The target was bL17, a protein of the large ribosomal subunit, from an unclassified Elusimicrobiota bacterium. The site lay mainly on its beta strands, where a binder could pair with exposed backbone and pack against a mix of hydrophobic and basic side chains.

Target sequence: MKTFAGRKLGRPTASRMMMLRNLATSLLQHEKIITTLPRAKELSRYAEKIITAAKGEVPVTARREVSGKVLNRDVQKKLFEVLVPRYSARSGGYTQIVRTGFRTGDSAPMALIRLIP

Starting nanobody: EVQLVESGGGLVQAGGSLRLFCAASGFTISNYHFAWLRQAPGKRREWVAYIFSDGLTIYADSVRDRFTISRDNAKNTVSLQMNSLKPEDTAIYFCAANEATGNDDIDLEKDFKHWGQGTQVTVSS

The predicted pose of the binder on its target:
């Protein structure tokens, strides 16, 4: 049960939502990202919602939901043609977070987030 | 019984190379992630390399481009090739493992269920 996942830092702004869309597009494209731990956790929930939406039974609805969240048409194509089939038998848990320590300088907690293969 | 046994440590001159091996028994490594960690005298243990069950690797910045972690599921072993060794690489090196599970949150500095006893690597200047 994901009781604390997805808590956001205050009210989202247009800038923060664009950051999430860019990160999700990059994660779906490259299947791994190194970022701060708080961003990795937020991205995990956001990306998993995108994958769940793409698995939806009604193709028009699935494509509409995805189009506003995945900013690259080639990545949208990969999502439907590669990632949805990969996760067709899986209900959630499409991402994995590994904490890699702290960044030098500001000691920000860092993590790798990746798609489950 | 699950066991991890490291080997291949020893004394080597700076600039030299060593290859460490981690032999697993009591389980099949195919569903496990592995790490190499090291502990120098007077310092806390730190991870140096990590390999996922599917073969993806990540490295600590201090060893990137010098060390290579590999797995051989058929031989049930994990290895660490260490090149261009420096005196600061002197440490006890540990092999550690966790079972691969879905989206588990793993802290590479402390969250390992299985540990070897360690092998000493000493790099002389």
């Amino acid at each position: 049960m994901k009781t604390f996942a997805g808590r956001k830092l205050g009210r989202p702004t247009a800038s923060r939502m664009m950051m999430l869309r860019n990160l999700a597009t990059s994660l779906l494209q490259h299947e791994k990202i190194i970022t701060t731990l708080p961003r990795a956790k937020e991205l995990s929930r956001y990306a998993e919602k995108i994958i769940t939406a793409a698995k939806g039974e009604v193709p028009v609805t699935a494509r509409r939901e995805v189009s506003g969240k995945v900013l690259n048409r080639d990545v949208q194509k990969k999502l439907f043609e590669v990632l949805v089939p990969r996760y067709s038998a899986r209900s959630g848990g499409y991402t994995q977070i590994v904490r890699t320590g702290f960044r030098t300088g500001d000691s920000a907690p860092m993590a790798l987030i990746r798609l489950i293969p | 019984e699950v066991q991890l046994v490291e080997s291949g440590g020893g004394l080597v001159q700076a600039g030299g190379s060593l290859r460490l091996f981690c032999a697993a028994s009591g389980f099949t490594i195919s569903n496990y992630h592995f790490a190499w960690l090291r502990q120098a005298p007077g310092k806390r243990r730190e991870w140096v390399a990590y390999i996922f069950s599917d073969g993806l690797t990540i490295y600590a910045d201090s060893v990137r481009d010098r060390f290579t972690i590999s797995r051989d599921n058929a031989k049930n072993t994990v290895s660490l090739q260490m090149n261009s060794l420096k005196p600061e690489d002197t440490a006890i090196y540990f092999c550690a493992a966790n079972e691969a599970t879905g989206n588990d949150d793993i802290d590479l500095e402390k969250d390992f269920k299985h540990w070897g006893q360690g092998t000493q690597v000493t790099v002389s200047s």

Numbering is sequential along each chain and follows no antibody scheme. All structures and outcomes here are computational predictions, untested at the bench.

At the start, Ile106 and Leu108 of the nanobody's CDR3 paired their backbone with the target strand carrying Ile97 and Arg99, while its Asp105 and Asp111 formed salt bridges with that arginine. In CDR2, Phe52, Asp54 and Leu56 gathered around target Arg114, and framework Trp47 rested on target Thr100. Each step mutated the best design so far, called the parent sequence, and was compared with it.

## Step 1: Asn103Ser

Asn103 in CDR3 only grazed target Gln96. With serine there, computed binding went down, and the variant could not be placed reliably on the target. So light a contact does not explain the loss.

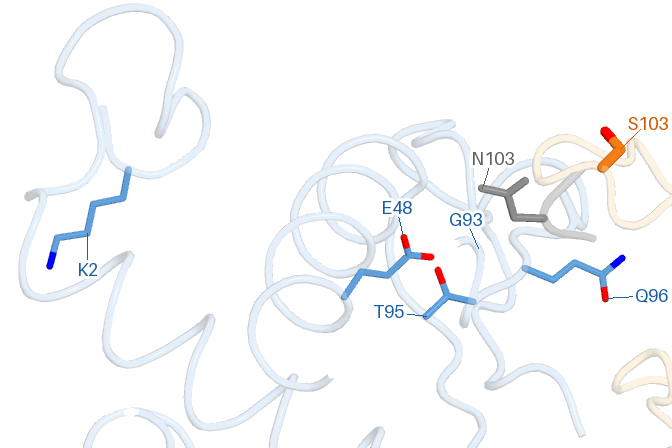
Asn103Ser, with the old side chain in gray, the new one in orange and target residues, including Thr95 and Gln96, in blue. Here and below, any dashes link polar atoms that lie close in one sampled model; the text counts only contacts that most of the models share.

## Step 2: Asp105Gln + Asp107Glu

Both CDR3 aspartates addressed target Arg99, Asp105 through a salt bridge and Asp107 by packing. Neutralizing the first and lengthening the second sent computed binding down sharply, leaving no dependable model of the complex. Losing the charge pair was a plausible cause, but the two effects could not be separated.

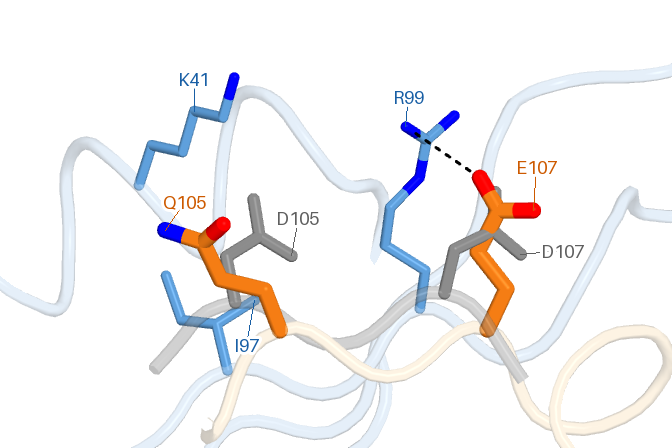
Asp105Gln + Asp107Glu beside target Lys41, Ile97 and Arg99.

## Step 3: Ile106Gln

Ile106 in CDR3 shared backbone hydrogen bonds with target Ile97 and Arg99. Computed binding fell with glutamine, and the binding mode became uncertain. Glutamine offers the same backbone groups, so the side chain probably mattered, perhaps because beta-branched isoleucine favors the extended shape needed for strand pairing.

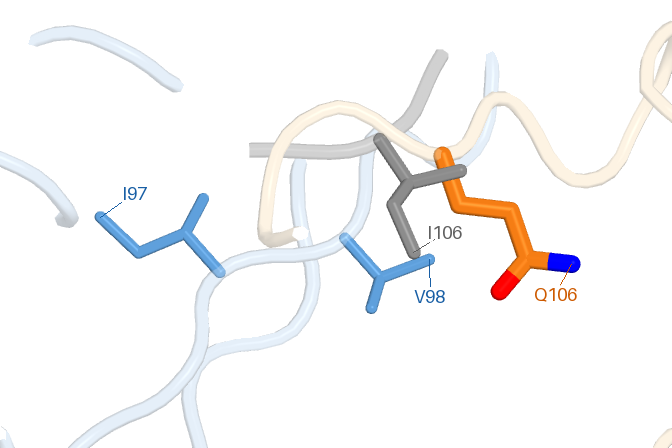
Ile106Gln with target Ile97 and Val98.

## Step 4: Asp104Arg

This mutation reversed the charge of a CDR3 residue that lightly brushed target Gln96 and Ile97. Computed binding went up, and the variant became the parent sequence. Arg104 formed a salt bridge with Glu48 on a target helix, lay against target Gly93, and hydrogen-bonded to the backbone of target Thr95, while its own backbone paired with target Ile97. A long, positive side chain apparently reached an acidic partner that aspartate could not use.

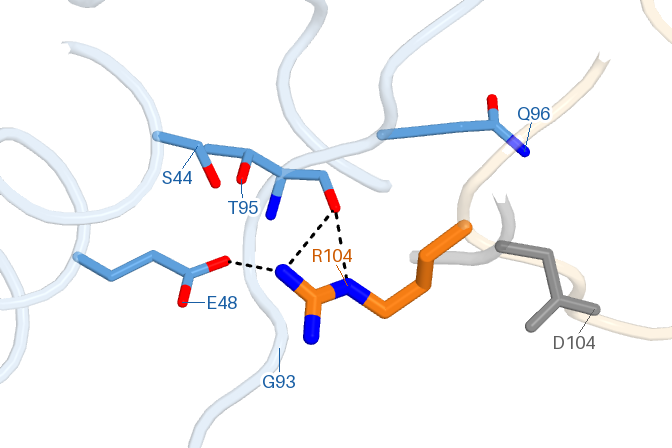
Asp104Arg among target Glu48, Gly93, Thr95 and Gln96.

## Step 5: Asp105Glu

Asp105, a CDR3 salt-bridge partner of target Arg99, was lengthened by one methylene. Computed binding held about level, and the parent sequence kept its aspartate. Glutamate preserved the bridge and added packing against target Ile97 and Arg99, suggesting that charge mattered more here than reach.

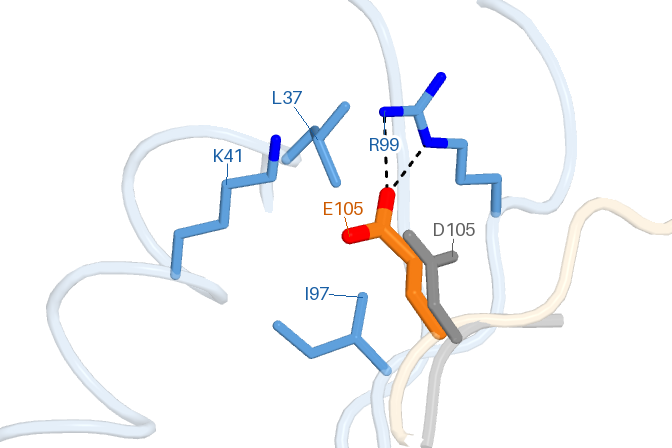
Asp105Glu near target Leu37, Lys41, Ile97 and Arg99.

## Step 6: Asp54Gln

In CDR2, Asp54 formed a salt bridge with target Arg114 and leaned on target Pro117. Glutamine brought computed binding down. It still touched the proline but lost the bridge, which was the likely cost.

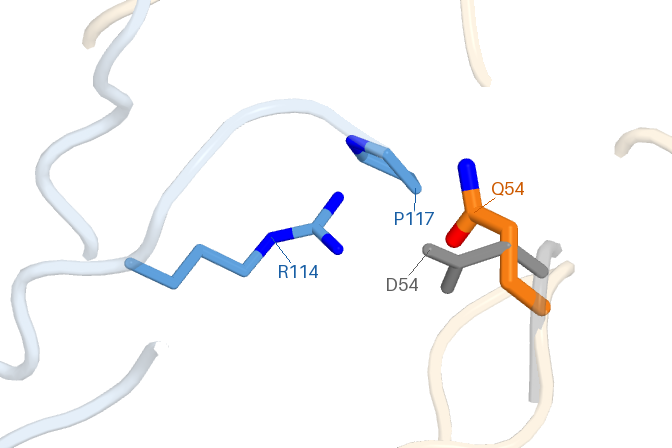
Asp54Gln with target Arg114 and Pro117.

## Step 7: Phe52Lys

Phe52 of CDR2 lay across target Val98, Leu112 and Arg114. When it became lysine, computed binding dropped steeply and no convincing complex emerged. A positive charge was probably ill suited to a hydrophobic patch bordered by arginine.

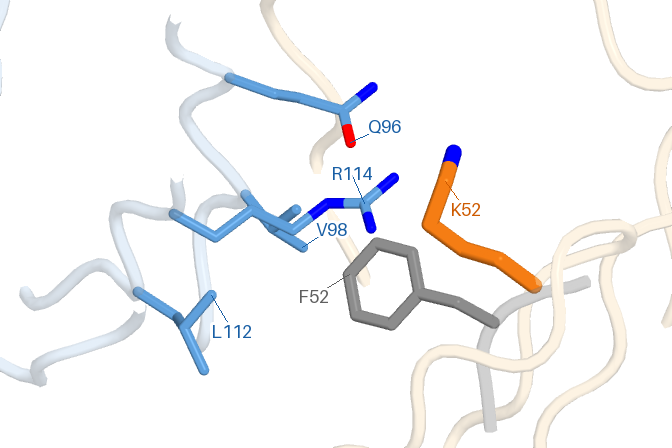
Phe52Lys beside target Val98, Leu112 and Arg114.

## Step 8: Arg104Ile

Isoleucine replaced the CDR3 arginine that engaged target Glu48, Gly93, Thr95 and Ile97. Computed binding went down a long way. Only the backbone pairing with target Ile97 survived, supporting the idea that arginine's side-chain contacts had produced the earlier gain.

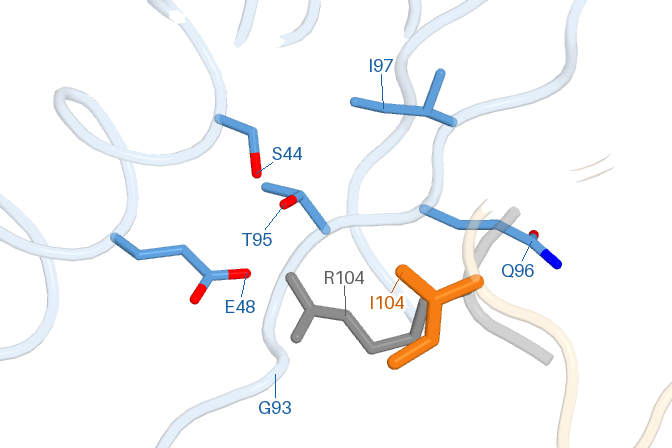
Arg104Ile among target Glu48, Gly93, Thr95 and Ile97.

## Step 9: Phe52Glu + Ile106Glu

Phe52 covered target Val98, Leu112 and Arg114, while Ile106, besides its backbone pairing, now touched target Gln96 and Val98. Making both acidic caused a large fall in computed binding, with no trustworthy placement of the nanobody. Burying carboxylates against hydrophobic surface may have outweighed any attraction to the nearby arginines, though neither mutation was tried alone.

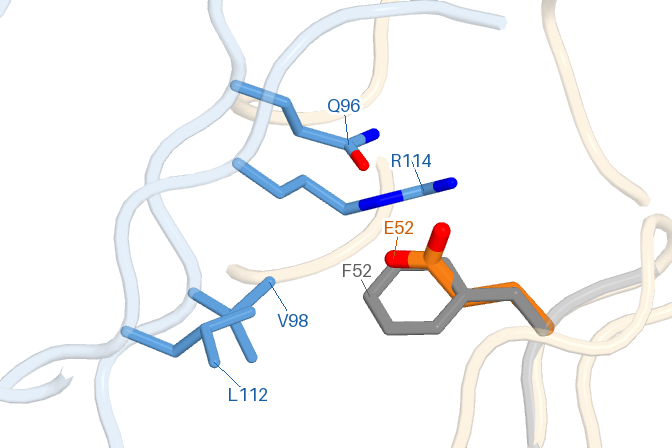
Phe52Glu, laid onto the earlier design's pose, with target Val98, Leu112 and Arg114.

## Step 10: Phe52Leu + Leu108Ile

Both mutations kept hydrophobic character. Phe52 sat on target Val98, Leu112 and Arg114, and Leu108 in CDR3 contacted target Val98 and Thr100 while pairing with the backbone of target Arg99. Computed binding rose, and both mutations entered the parent sequence.

Ile108 kept its predecessor's contacts, whereas Leu52 only skimmed target Gln96, Val98 and Arg114. Nanobody Tyr50 and Ile58 gained packing against target Val98, although Leu56 lost its contact with target Lys32 and Asp107 lost a salt bridge it had by then formed with target Arg99. Removing the ring may have let its neighbors settle closer, but the gain could be assigned only to the pair.

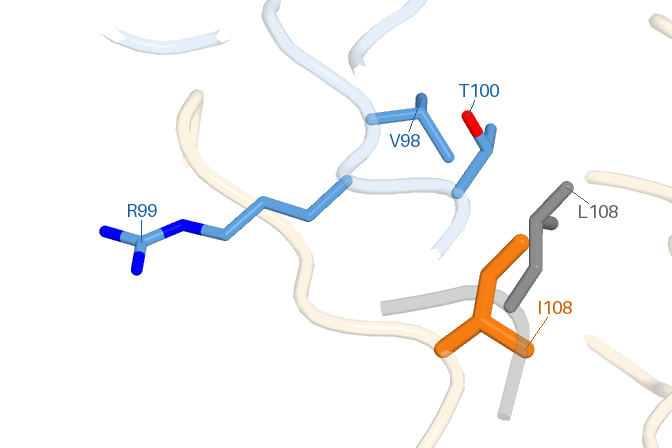
Leu108Ile with target Val98, Arg99 and Thr100.

## Step 11: Ile106Val

Ile106, still paired with the backbone of target Ile97 and Arg99, was shortened by one carbon. The change took computed binding down. Valine kept those hydrogen bonds, so the contacts gave no clear explanation. Beta branching alone seemed insufficient, and isoleucine's extra bulk may also have counted.

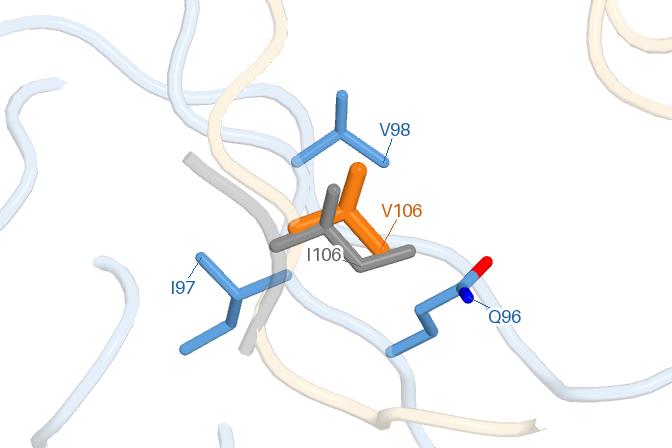
Ile106Val alongside target Gln96, Ile97 and Val98.

## Step 12: Leu52Pro

Leu52 in CDR2 made only glancing contact with target Gln96, Val98 and Arg114. With proline, computed binding went up sharply, and the mutation was carried forward.

Pro52 packed against target Arg114, nanobody Trp47 reached target Ile34 and Leu112, and nanobody Tyr50 also met that leucine. In exchange, Trp47 lost its hydrogen bond to the backbone of target Thr100, Leu56 its contact with target Arg114, and Ile58 its contact with target Val98. A compact, rigid residue may have set CDR2 so that the nearby aromatics could cover more hydrophobic surface.

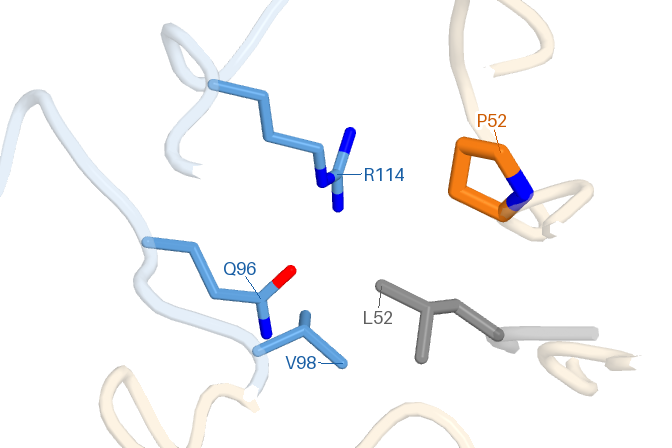
Leu52Pro near target Gln96, Val98 and Arg114.

## Step 13: Asp107Gly

Asp107 in CDR3 rested against target Arg99. Removing its side chain drove computed binding far down and left the docking uncertain. Glycine took away both packing and a negative charge near the arginine, and may also have loosened the paired stretch of CDR3.

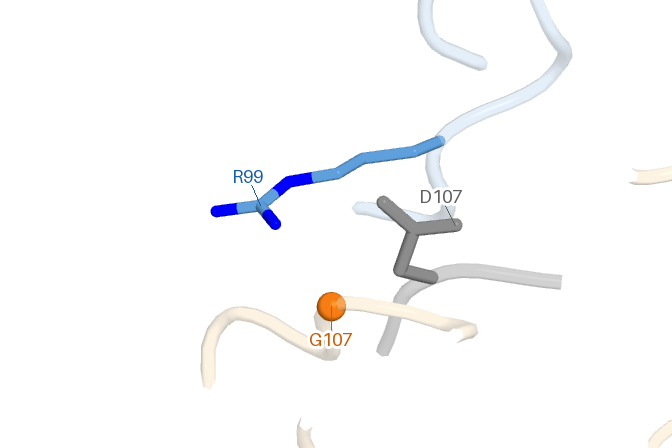
Asp107Gly beside target Arg99.

## Step 14: Tyr50Glu + Asp107Thr

Tyr50 in CDR2 covered target Val98 and Leu112, and Asp107 still lay on target Arg99. Computed binding fell heavily for the double mutant, which had no well-defined bound position. Either a charge on the hydrophobic patch or the loss of an acid beside the arginine could have been responsible.

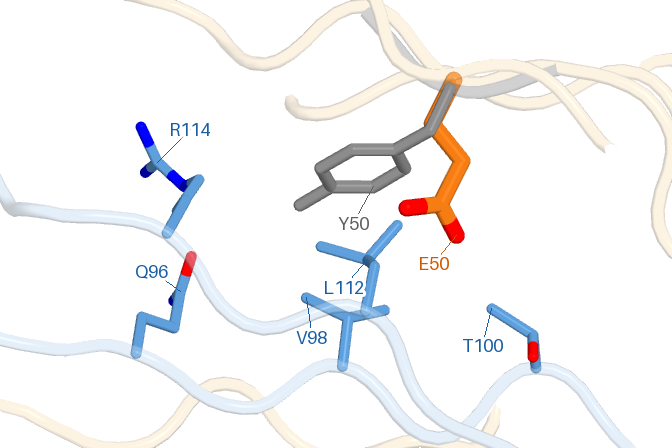
Tyr50Glu, laid onto the earlier design's pose, with target Val98, Leu112 and Arg114.

## Step 15: Ile108Trp

Ile108 in CDR3 fitted against target Val98 and Thr100 and paired with the backbone of target Arg99. Tryptophan pushed computed binding down by a wide margin, and no reliable complex was predicted. The indole was probably too bulky for a place that had accommodated leucine and isoleucine.

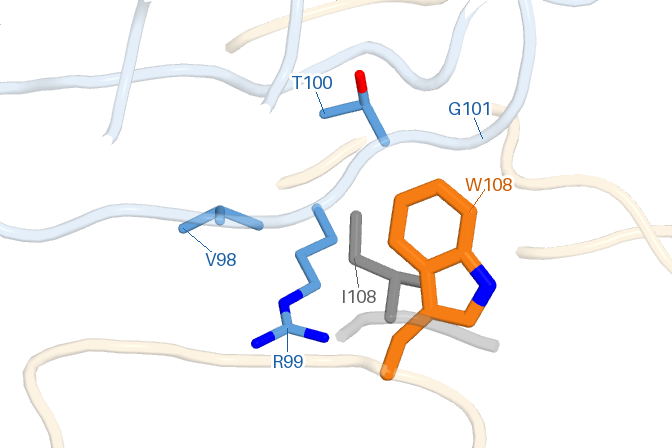
Ile108Trp with target Val98, Arg99, Thr100 and Gly101.

## The resulting design

The best design was the one from step 12, carrying Phe52Pro + Asp104Arg + Leu108Ile relative to the start. Its computed binding was far above that of the starting nanobody, and its interface was predicted with confidence.

Final sequence: EVQLVESGGGLVQAGGSLRLFCAASGFTISNYHFAWLRQAPGKRREWVAYIPSDGLTIYADSVRDRFTISRDNAKNTVSLQMNSLKPEDTAIYFCAANEATGNRDIDIEKDFKHWGQGTQVTVSS

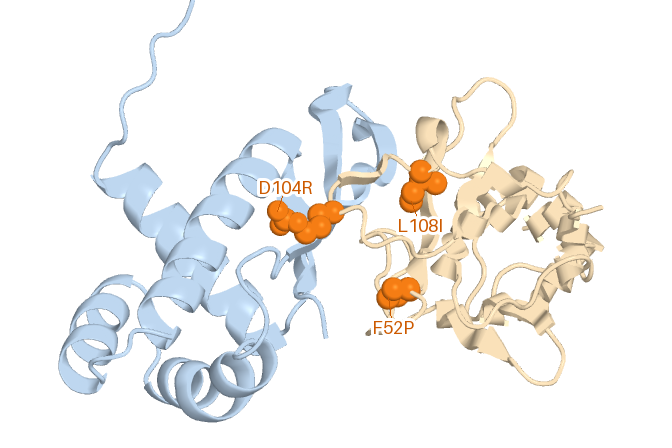
The whole final complex, with the target in pale blue, the nanobody in pale orange and the side chains that differ from the start as orange spheres.

## What this target wants

The predictions favored a CDR3 that paired its backbone with target Ile97 and Arg99 and carried medium-sized aliphatic side chains, with isoleucine at both 106 and 108 in the best design. Around that pairing they favored matched charges: arginine at nanobody position 104 for target Glu48, either acid at 105 and aspartate at 107 for target Arg99, and aspartate at 54 for target Arg114. The target's hydrophobic patch of Ile34, Val98 and Leu112 was best served by nanobody Trp47, Tyr50 and Ile58, with a compact proline nearby at 52.

On the binder, the models argued against lysine at 52, a neutral amide at 54, serine at 103, loss of the arginine at 104, a polar or smaller residue at 106, glycine at 107 and a bulky aromatic at 108. Acids facing the hydrophobic patch also looked unfavorable, although that evidence came only from paired mutations.